User: Which surface of this bacterial biotin/lipoyl-binding protein does the minibinder cover?

Target: MKRCFQIGDATVCASFQRRSPTEVEIAIGDDATTFRVAQSGQRVSLRTSERNYTAVSAREKDKAYVWLDGYVYELTELEESTEGHTVHGDADVIRAPMPGIVIKIDTRPGEFVAKDQIVAVLEAMKMEHNLRAPRAGTIEAVHVSNGQTVSADTPLVQLKKP

Starting binder: GGEDAEFFYINPAGERVPFTPDKMENIKALADRHNKPEYKKARRKYFKAKGRKPISKKEFEKLAPLLAAFAPQ

Predicted starting complex, target first:
Amino acid sequence: MKRCFQIGDATVCASFQRRSPTEVEIAIGDDATTFRVAQSGQRVSLRTSERNYTAVSAREKDKAYVWLDGYVYELTELEESTEGHTVHGDADVIRAPMPGIVIKIDTRPGEFVAKDQIVAVLEAMKMEHNLRAPRAGTIEAVHVSNGQTVSADTPLVQLKKP
Amino acid sequence: GGEDAEFFYINPAGERVPFTPDKMENIKALADRHNKPEYKKARRKYFKAKGRKPISKKEFEKLAPLLAAFAPQ
């Protein structure tokens, strides 16, 4: 699924797809770019065929701090339930916001869920990410199982249409 | 000092100060200082004298989600 960030007065939403152990494709609108990513601690190197970028970055909760070429930037990751579900034409589908492993999914078809009820938990980068229902509704389908590896934008849970 | 250091910030006296990127506290502390008026002014003056601008908004927006998504806690 897309992940959205506030950068100054702009909101940027990107989707990610891992193409190999070292390559990640990022899509923003119609523009897609593949980067070779290397990380050592807080140091992150991004490389394309044309350019190299070396940055220092760290994250605390929903904030990320990036140093690049003597300038420091602060980004705030926006929650998908607040921002992302209005970007897609299929707002009734709860999708993986990033690649990871489903570590808990206990909902069943036919089950009623409340708005903001946790319907799945994804492990990514050694962190648990709670995925919440964007609205109250009844589960139509559950597309994945506990322990399943998923990529970004993989559908996890389908709500019945209102 | 540290004019050859890969990672640095500019202090209010206009000096290039090196740092080692090894802990969240270093980057968070730098970000907090970055927002102080005296640091902003010194940084602008330093880079203006060097004829250097930050990465363009469009270019940074392309990189930033990756840098944030892969940032360690």

Expert: Mostly beta strands. The binder's third helix lies along hydrophobic target residues including F5, F16, F35, L46 and L75. Its first strand, first helix and nearby loops cover the target's V56, Y65, W67, Y71 and V72. All structures and outcomes here are computed predictions, untested by experiment.

User: Would the binder variant E6Q/A64L outcompete the starting design?

Expert: No, it is predicted to lose. In helix 3, L64 reaches the target's I7, V66 and Y73 as well as L75, which alanine already touches. But the uncharged Q6 gives up a salt bridge to target R43. Either lost charge pairing or crowding could be responsible. The starting design remains the incumbent, the best so far.

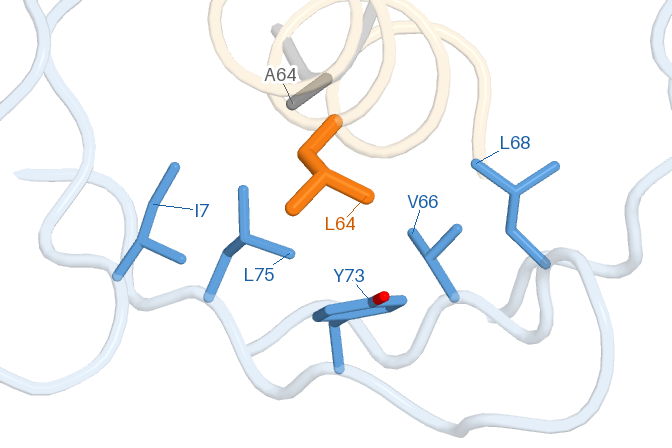
A64L near target I7, V66, Y73 and L75, with the old side chain gray, the new one orange and target residues blue. In every panel, a dashed line is a polar contact in that particular model; the discussion ignores those that don't recur across predictions.

User: Is A31L/F60K a gain-of-affinity change?

Expert: Yes, predicted affinity improves, making this the incumbent. In helix 1, A31 touches target Y65, whereas the longer leucine reaches V72, Y73 and E74. In helix 3, K60 keeps phenylalanine's contacts with target I7 and Y73, plausibly through its aliphatic stem, but loses V66, L68 and L75. Binder K62 also gains a salt bridge to target D31. Neither mutation can be credited separately.

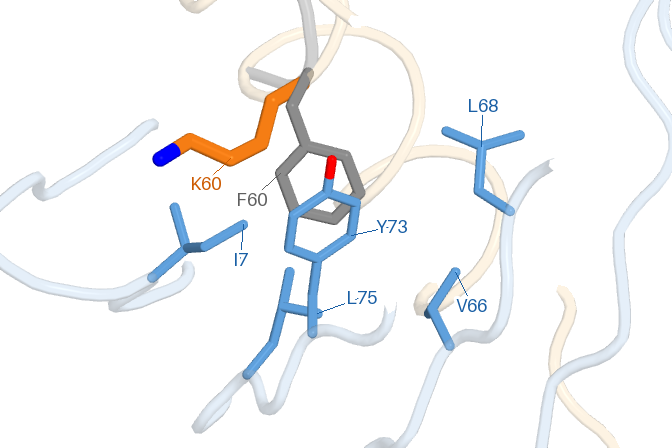
F60K beside target I7, V66, L68, Y73 and L75.

User: What does H34I/A69Q do to binding?

Expert: Decline, and the predicted drop is large. Isoleucine in the binder's loop still touches target Y71 and V72, but cannot make histidine's hydrogen bond to the V72 backbone. In helix 3, Q69 stays against target F16 and loses alanine's backbone hydrogen bond to target R3. Either loss may matter.

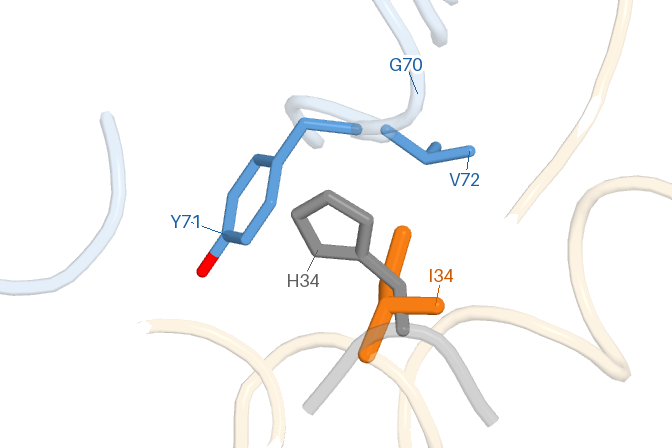
H34I beside target G70, Y71 and V72.

User: Is P65A deleterious?

Expert: Yes, severely so in the prediction. This helix 3 proline rests against target F5, V12 and L75. With alanine the binder shifts, and the residue meets target F35 and Y53 instead. Proline's rigid, nonpolar ring probably helps seat the helix.

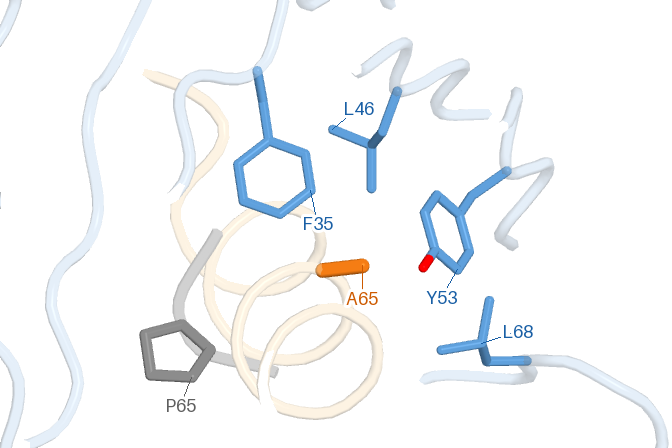
P65A with target F35, L46, Y53 and L68.

User: Is F47I likely to strengthen binding?

Expert: No, it probably weakens it greatly. Both residues touch target Y71 from helix 2, while binder F8 loses its contact with target G70. A flat aromatic ring may suit the tyrosine better than a branched chain, though the contacts alone hardly explain so large a drop.

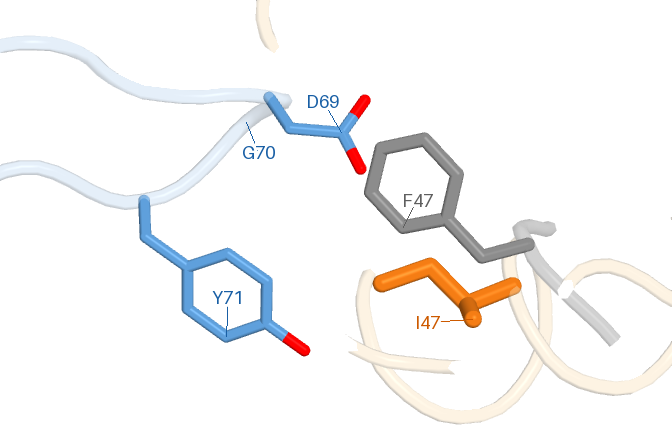
F47I near target D69, G70 and Y71.

User: Would L30V/R52A/K62R/P72F beat the incumbent?

Expert: No, it is expected to lose badly, and no reliable bound arrangement emerges. In the incumbent, L30 touches target V72, R52 and K62 form salt bridges to target D69 and D31 respectively, and P72 makes a backbone hydrogen bond with target R59. Alanine cannot keep a salt bridge, but any of these mutations could be to blame.

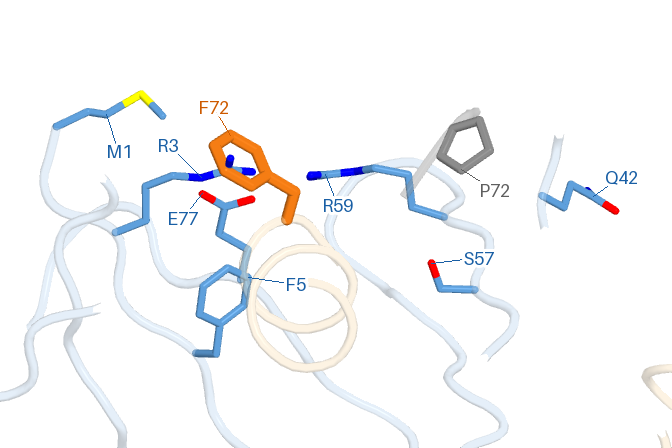
P72F with target F5, Q42, S57 and R59.

User: Does M24L gain affinity?

Expert: Yes, modelled affinity rises, and this becomes the incumbent. Leucine in helix 1 keeps methionine's contacts with target A58, E60 and Y65, dropping R59. In helix 3, binder L63 and L66 pick up target L46 and V24 respectively. A less flexible hydrophobic side chain may help the whole binder settle.

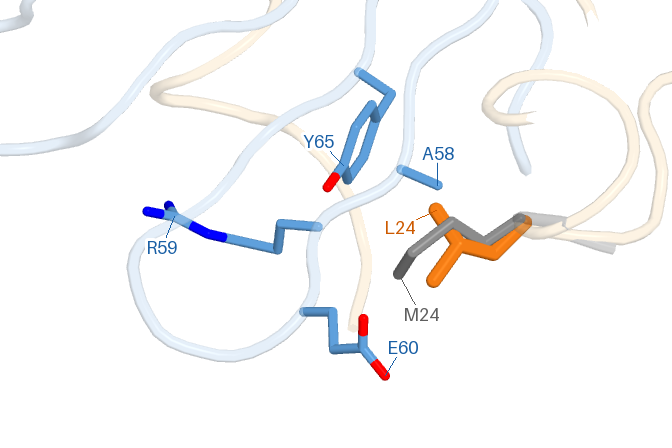
M24L beside target A58, R59, E60 and Y65.

User: What verdict describes the effect of F8L/L31F/A68P/A71P?

Expert: Collapse: the variant is predicted to be far worse, with no dependable placement on the target. In the incumbent, F8 lies against target W67, L31 against V72 to E74, A68 against F5 and L75, and A71 against S57 to R59. Proline lacks an amide hydrogen and could distort the end of helix 3, although the other mutations may also contribute.

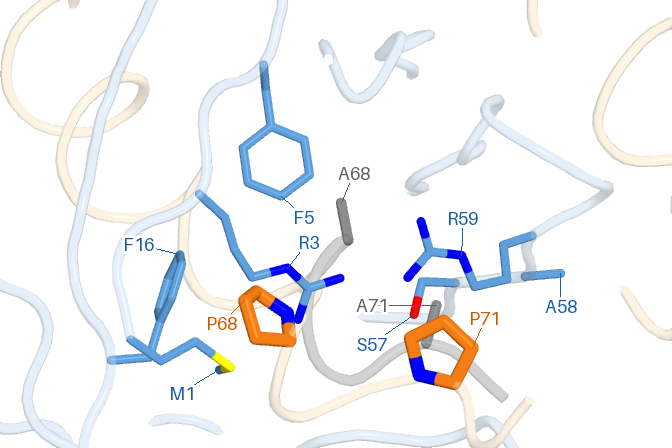
A68P and A71P near target F5, F16, S57, A58 and R59.

User: Does I27F/P54Y harm binding?

Expert: Yes, heavily, according to the prediction, and the binder docks differently. In helix 1, F27 adds target A58 to isoleucine's V56 and Y65. In the loop before helix 3, Y54 loses proline's backbone hydrogen bond to target R51 and finds no lasting partner. Extra bulk or a loosened loop could explain the rearrangement.

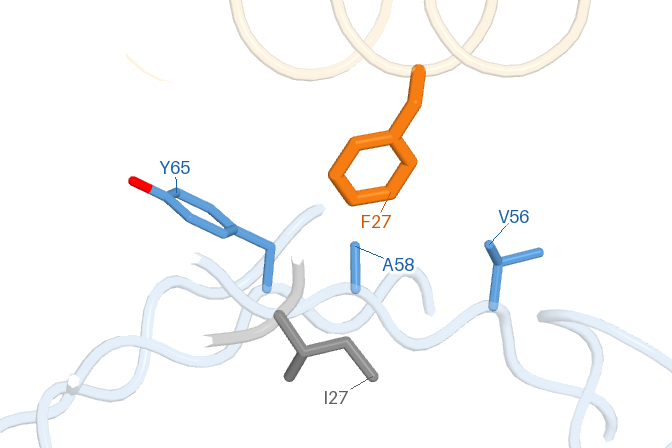
I27F beside target V56, A58 and Y65.

User: Should the binder mutations R43I/E61W tighten binding?

Expert: No, they probably weaken it a great deal. In helix 2, isoleucine touches target Y71 just as arginine does. In helix 3, E61 touches target V12, whereas tryptophan sits against the acidic D31, with no charge to pair with it. Hydrogen bonds from binder H34 and P54 also disappear, suggesting a wider disturbance.

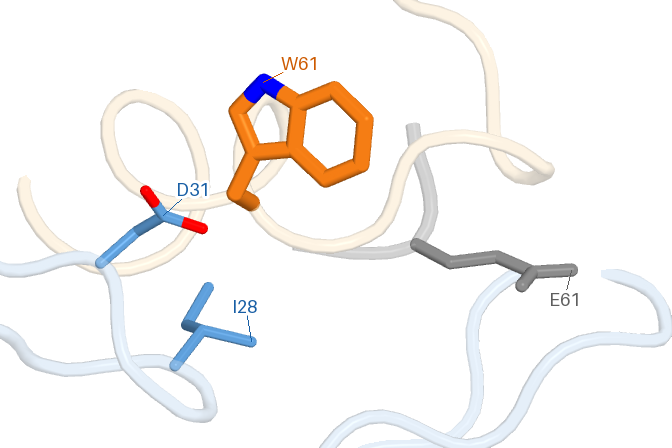
E61W near target I28 and D31.

User: Would E3D outcompete the incumbent?

Expert: No, it is predicted to lose by a wide margin. Neither acid holds a steady target contact from this N-terminal loop. Binder K53 and P54 lose backbone hydrogen bonds to target R51, but the contacts do not explain how so small a mutation causes that.

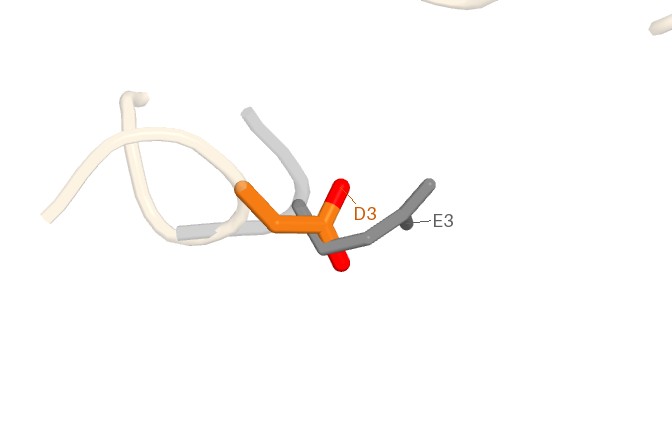
E3D, with no target residue close enough to draw.

User: Does F70L raise affinity?

Expert: No, computed affinity is about unchanged, so the incumbent stays. Phenylalanine, at the end of helix 3, lies against target F16 and V24, while leucine only grazes V37, Q39 and V44. The ring appears dispensable.

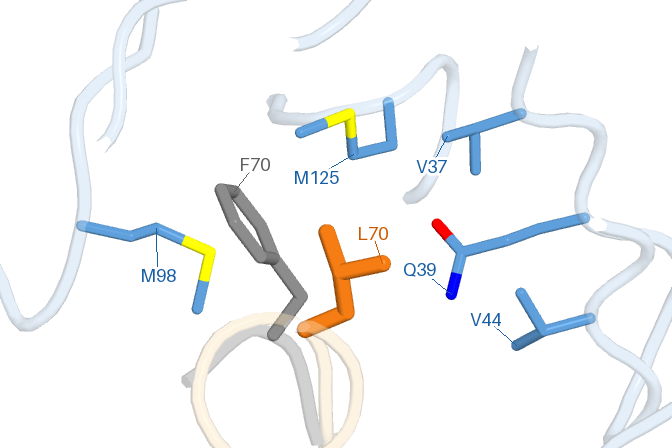
F70L near target V37, Q39 and V44.

User: Sum up the binder variant R43F/L66H.

Expert: Decline, predicted to be steep. F43 touches target G70 as well as arginine's partner Y71. In helix 3, L66 nestles against target F16, V24 and F35, whereas histidine moves to A14 and I26. A polar ring plausibly suits this oily patch poorly, but both variants replacing binder R43 fare badly, so that loss may count too.

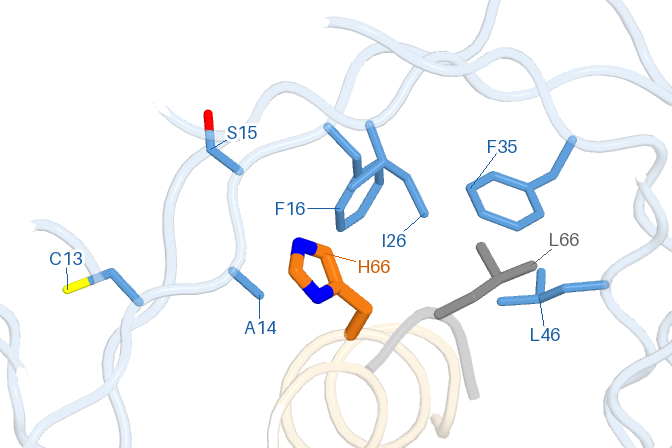
L66H among target A14, F16, I26, F35 and L46.

User: Is F47V/A68I detrimental?

Expert: Yes, it is predicted to be much worse, with a different docking arrangement. V47 leaves target Y71 and merely brushes D9. I68 trades alanine's contacts with target F5 and L75, and its backbone bond to R59, for V37, V44 and L46. Position 68 may have little room, though F47I already suggests that losing the ring is costly by itself.

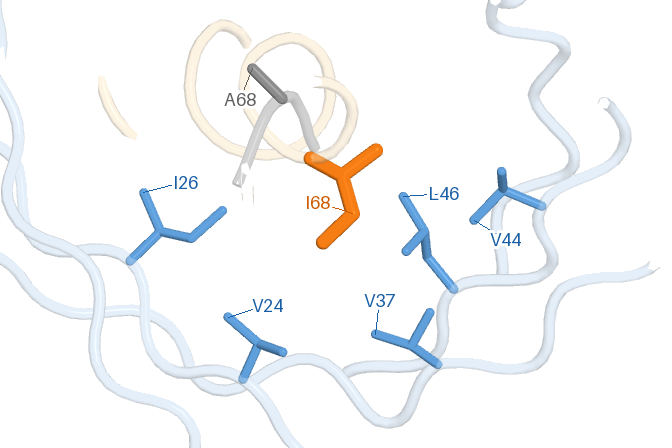
A68I near target V37, V44 and L46.

User: Is I10V likely to improve binding?

Expert: No, it is probably neutral and is not carried forward. Neither side chain in this binder strand steadily touches the target, which may be why removing a methyl group matters little.

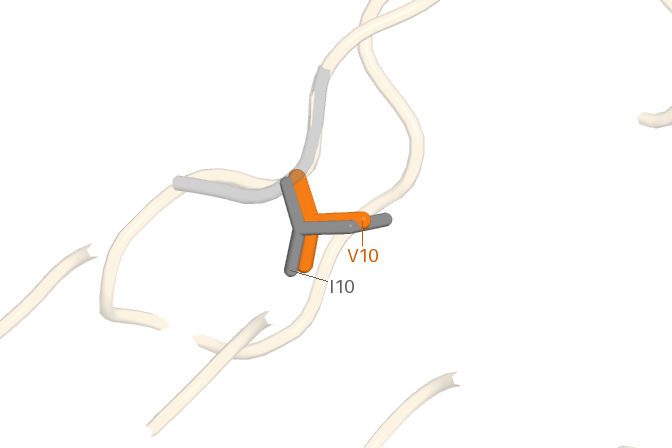
I10V, with no target residue within drawing range.

User: Would Q73H win against the incumbent?

Expert: Plausibly not; they look evenly matched in the prediction, so the incumbent holds. At the binder's C-terminus, histidine rests against target R59, which glutamine only skims. A contact at a presumably mobile chain end may be worth little.

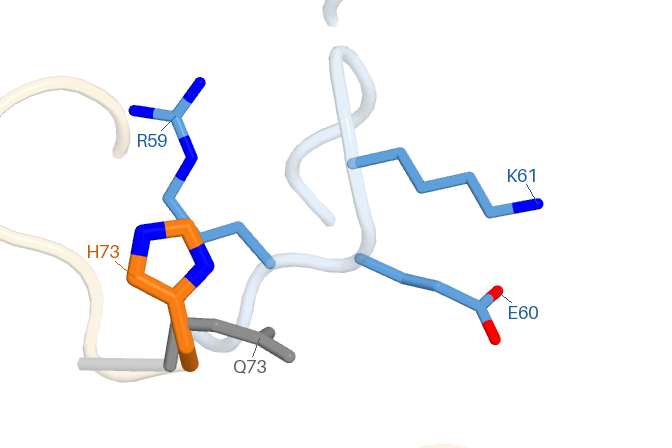
Q73H near target R59, E60 and K61.

User: Is P54H a gain-of-affinity mutation?

Expert: No, predicted affinity falls sharply. Like tyrosine at this position, histidine loses the backbone hydrogen bond to target R51 and makes no lasting contact. Binder R52 also loses its salt bridge to target D69. Since this mutation comes alone, it suggests that proline shapes the loop for those polar interactions.

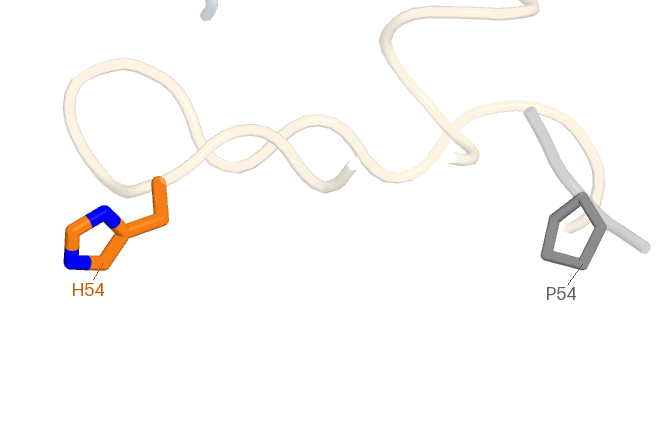
P54H, with no target residue near enough to show.

User: What is the consequence of D22H/D32A/R33K/F70L?

Expert: Improvement, by prediction, and it becomes the incumbent. In the loop before helix 1, D22 hardly reaches target Q42, whereas histidine lies against Q42 and V56 and makes a backbone hydrogen bond to Q42. Binder positions 32 and 33 make no steady target contact before or after. L70 exchanges packing on target F16 and V24 for a backbone hydrogen bond to Q39. As F70L alone looks neutral, H22 is a plausible contributor, but it is never isolated.

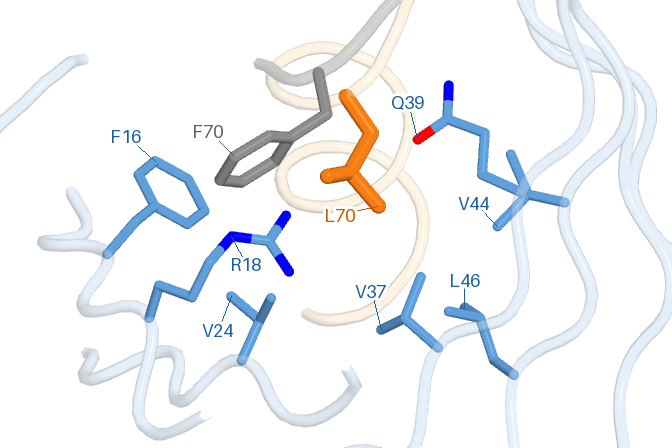
F70L among target F16, V24, V37, Q39 and V44.

User: Is F7W deleterious?

Expert: Yes, it is predicted to weaken binding. In this binder loop, tryptophan keeps phenylalanine's contacts with target R43, V56 and W67 and adds T54. However, binder E6 loses target T54 and binder F8 loses target D69, so the larger ring may displace its neighbors.

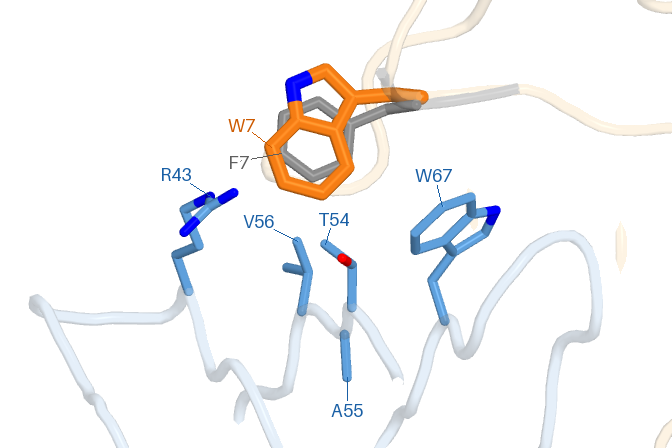
F7W beside target R43, T54, V56 and W67.

User: Which design comes out best overall?

Expert: The one that accumulates A31L/F60K, M24L and D22H/D32A/R33K/F70L. It is predicted to bind far better than the start, with a confidently modelled interface.

Final binder: GGEDAEFFYINPAGERVPFTPHKLENIKALLAKHNKPEYKKARRKYFKAKGRKPISKKEKEKLAPLLAALAPQ

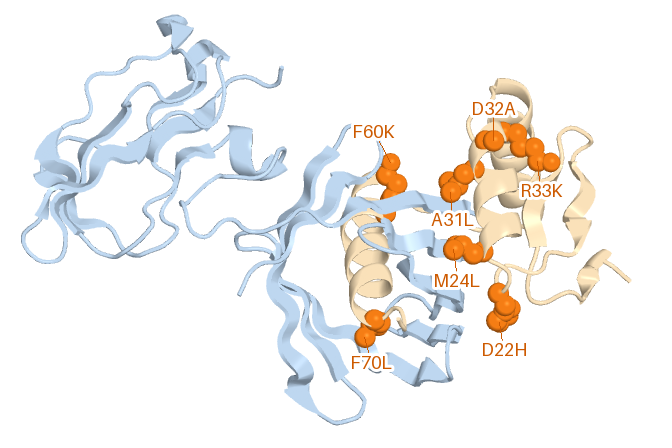
The final complex, with the target pale blue, the binder pale orange and side chains that differ from the start as orange spheres.

User: What does this target want from a binder?

Expert: The predictions favor a closely fitted, largely nonpolar face on helix 3. Binder P65 and the small A68 sit against target F5 and L75, while L63, L66 and L67 cover the patch around target F35 and L46. On the other part of the interface, they favor phenylalanines at binder 7 and 8 against target W67, leucines at 24 and 31 around target Y65, and F47 against target Y71.

Polar contacts border these patches in the best model. Binder E6, K28, R52 and K62 pair with target R43, E60, D69 and D31 respectively. Binder H22 and H34 hydrogen-bond to target Q42 and V72, and binder P54 appears to hold its loop against target R51.

The predictions argue against replacing binder P54 or P65, shrinking F47, enlarging F7, or even shortening E3. Bulk at 68 and a polar residue at 66 also look risky, though both appear only alongside other mutations. Binder positions 10, 70 and 73 tolerate the substitutions tried. Overall, the predictions favor preserving the fit of neighboring residues over enlarging a side chain simply to touch more of the target.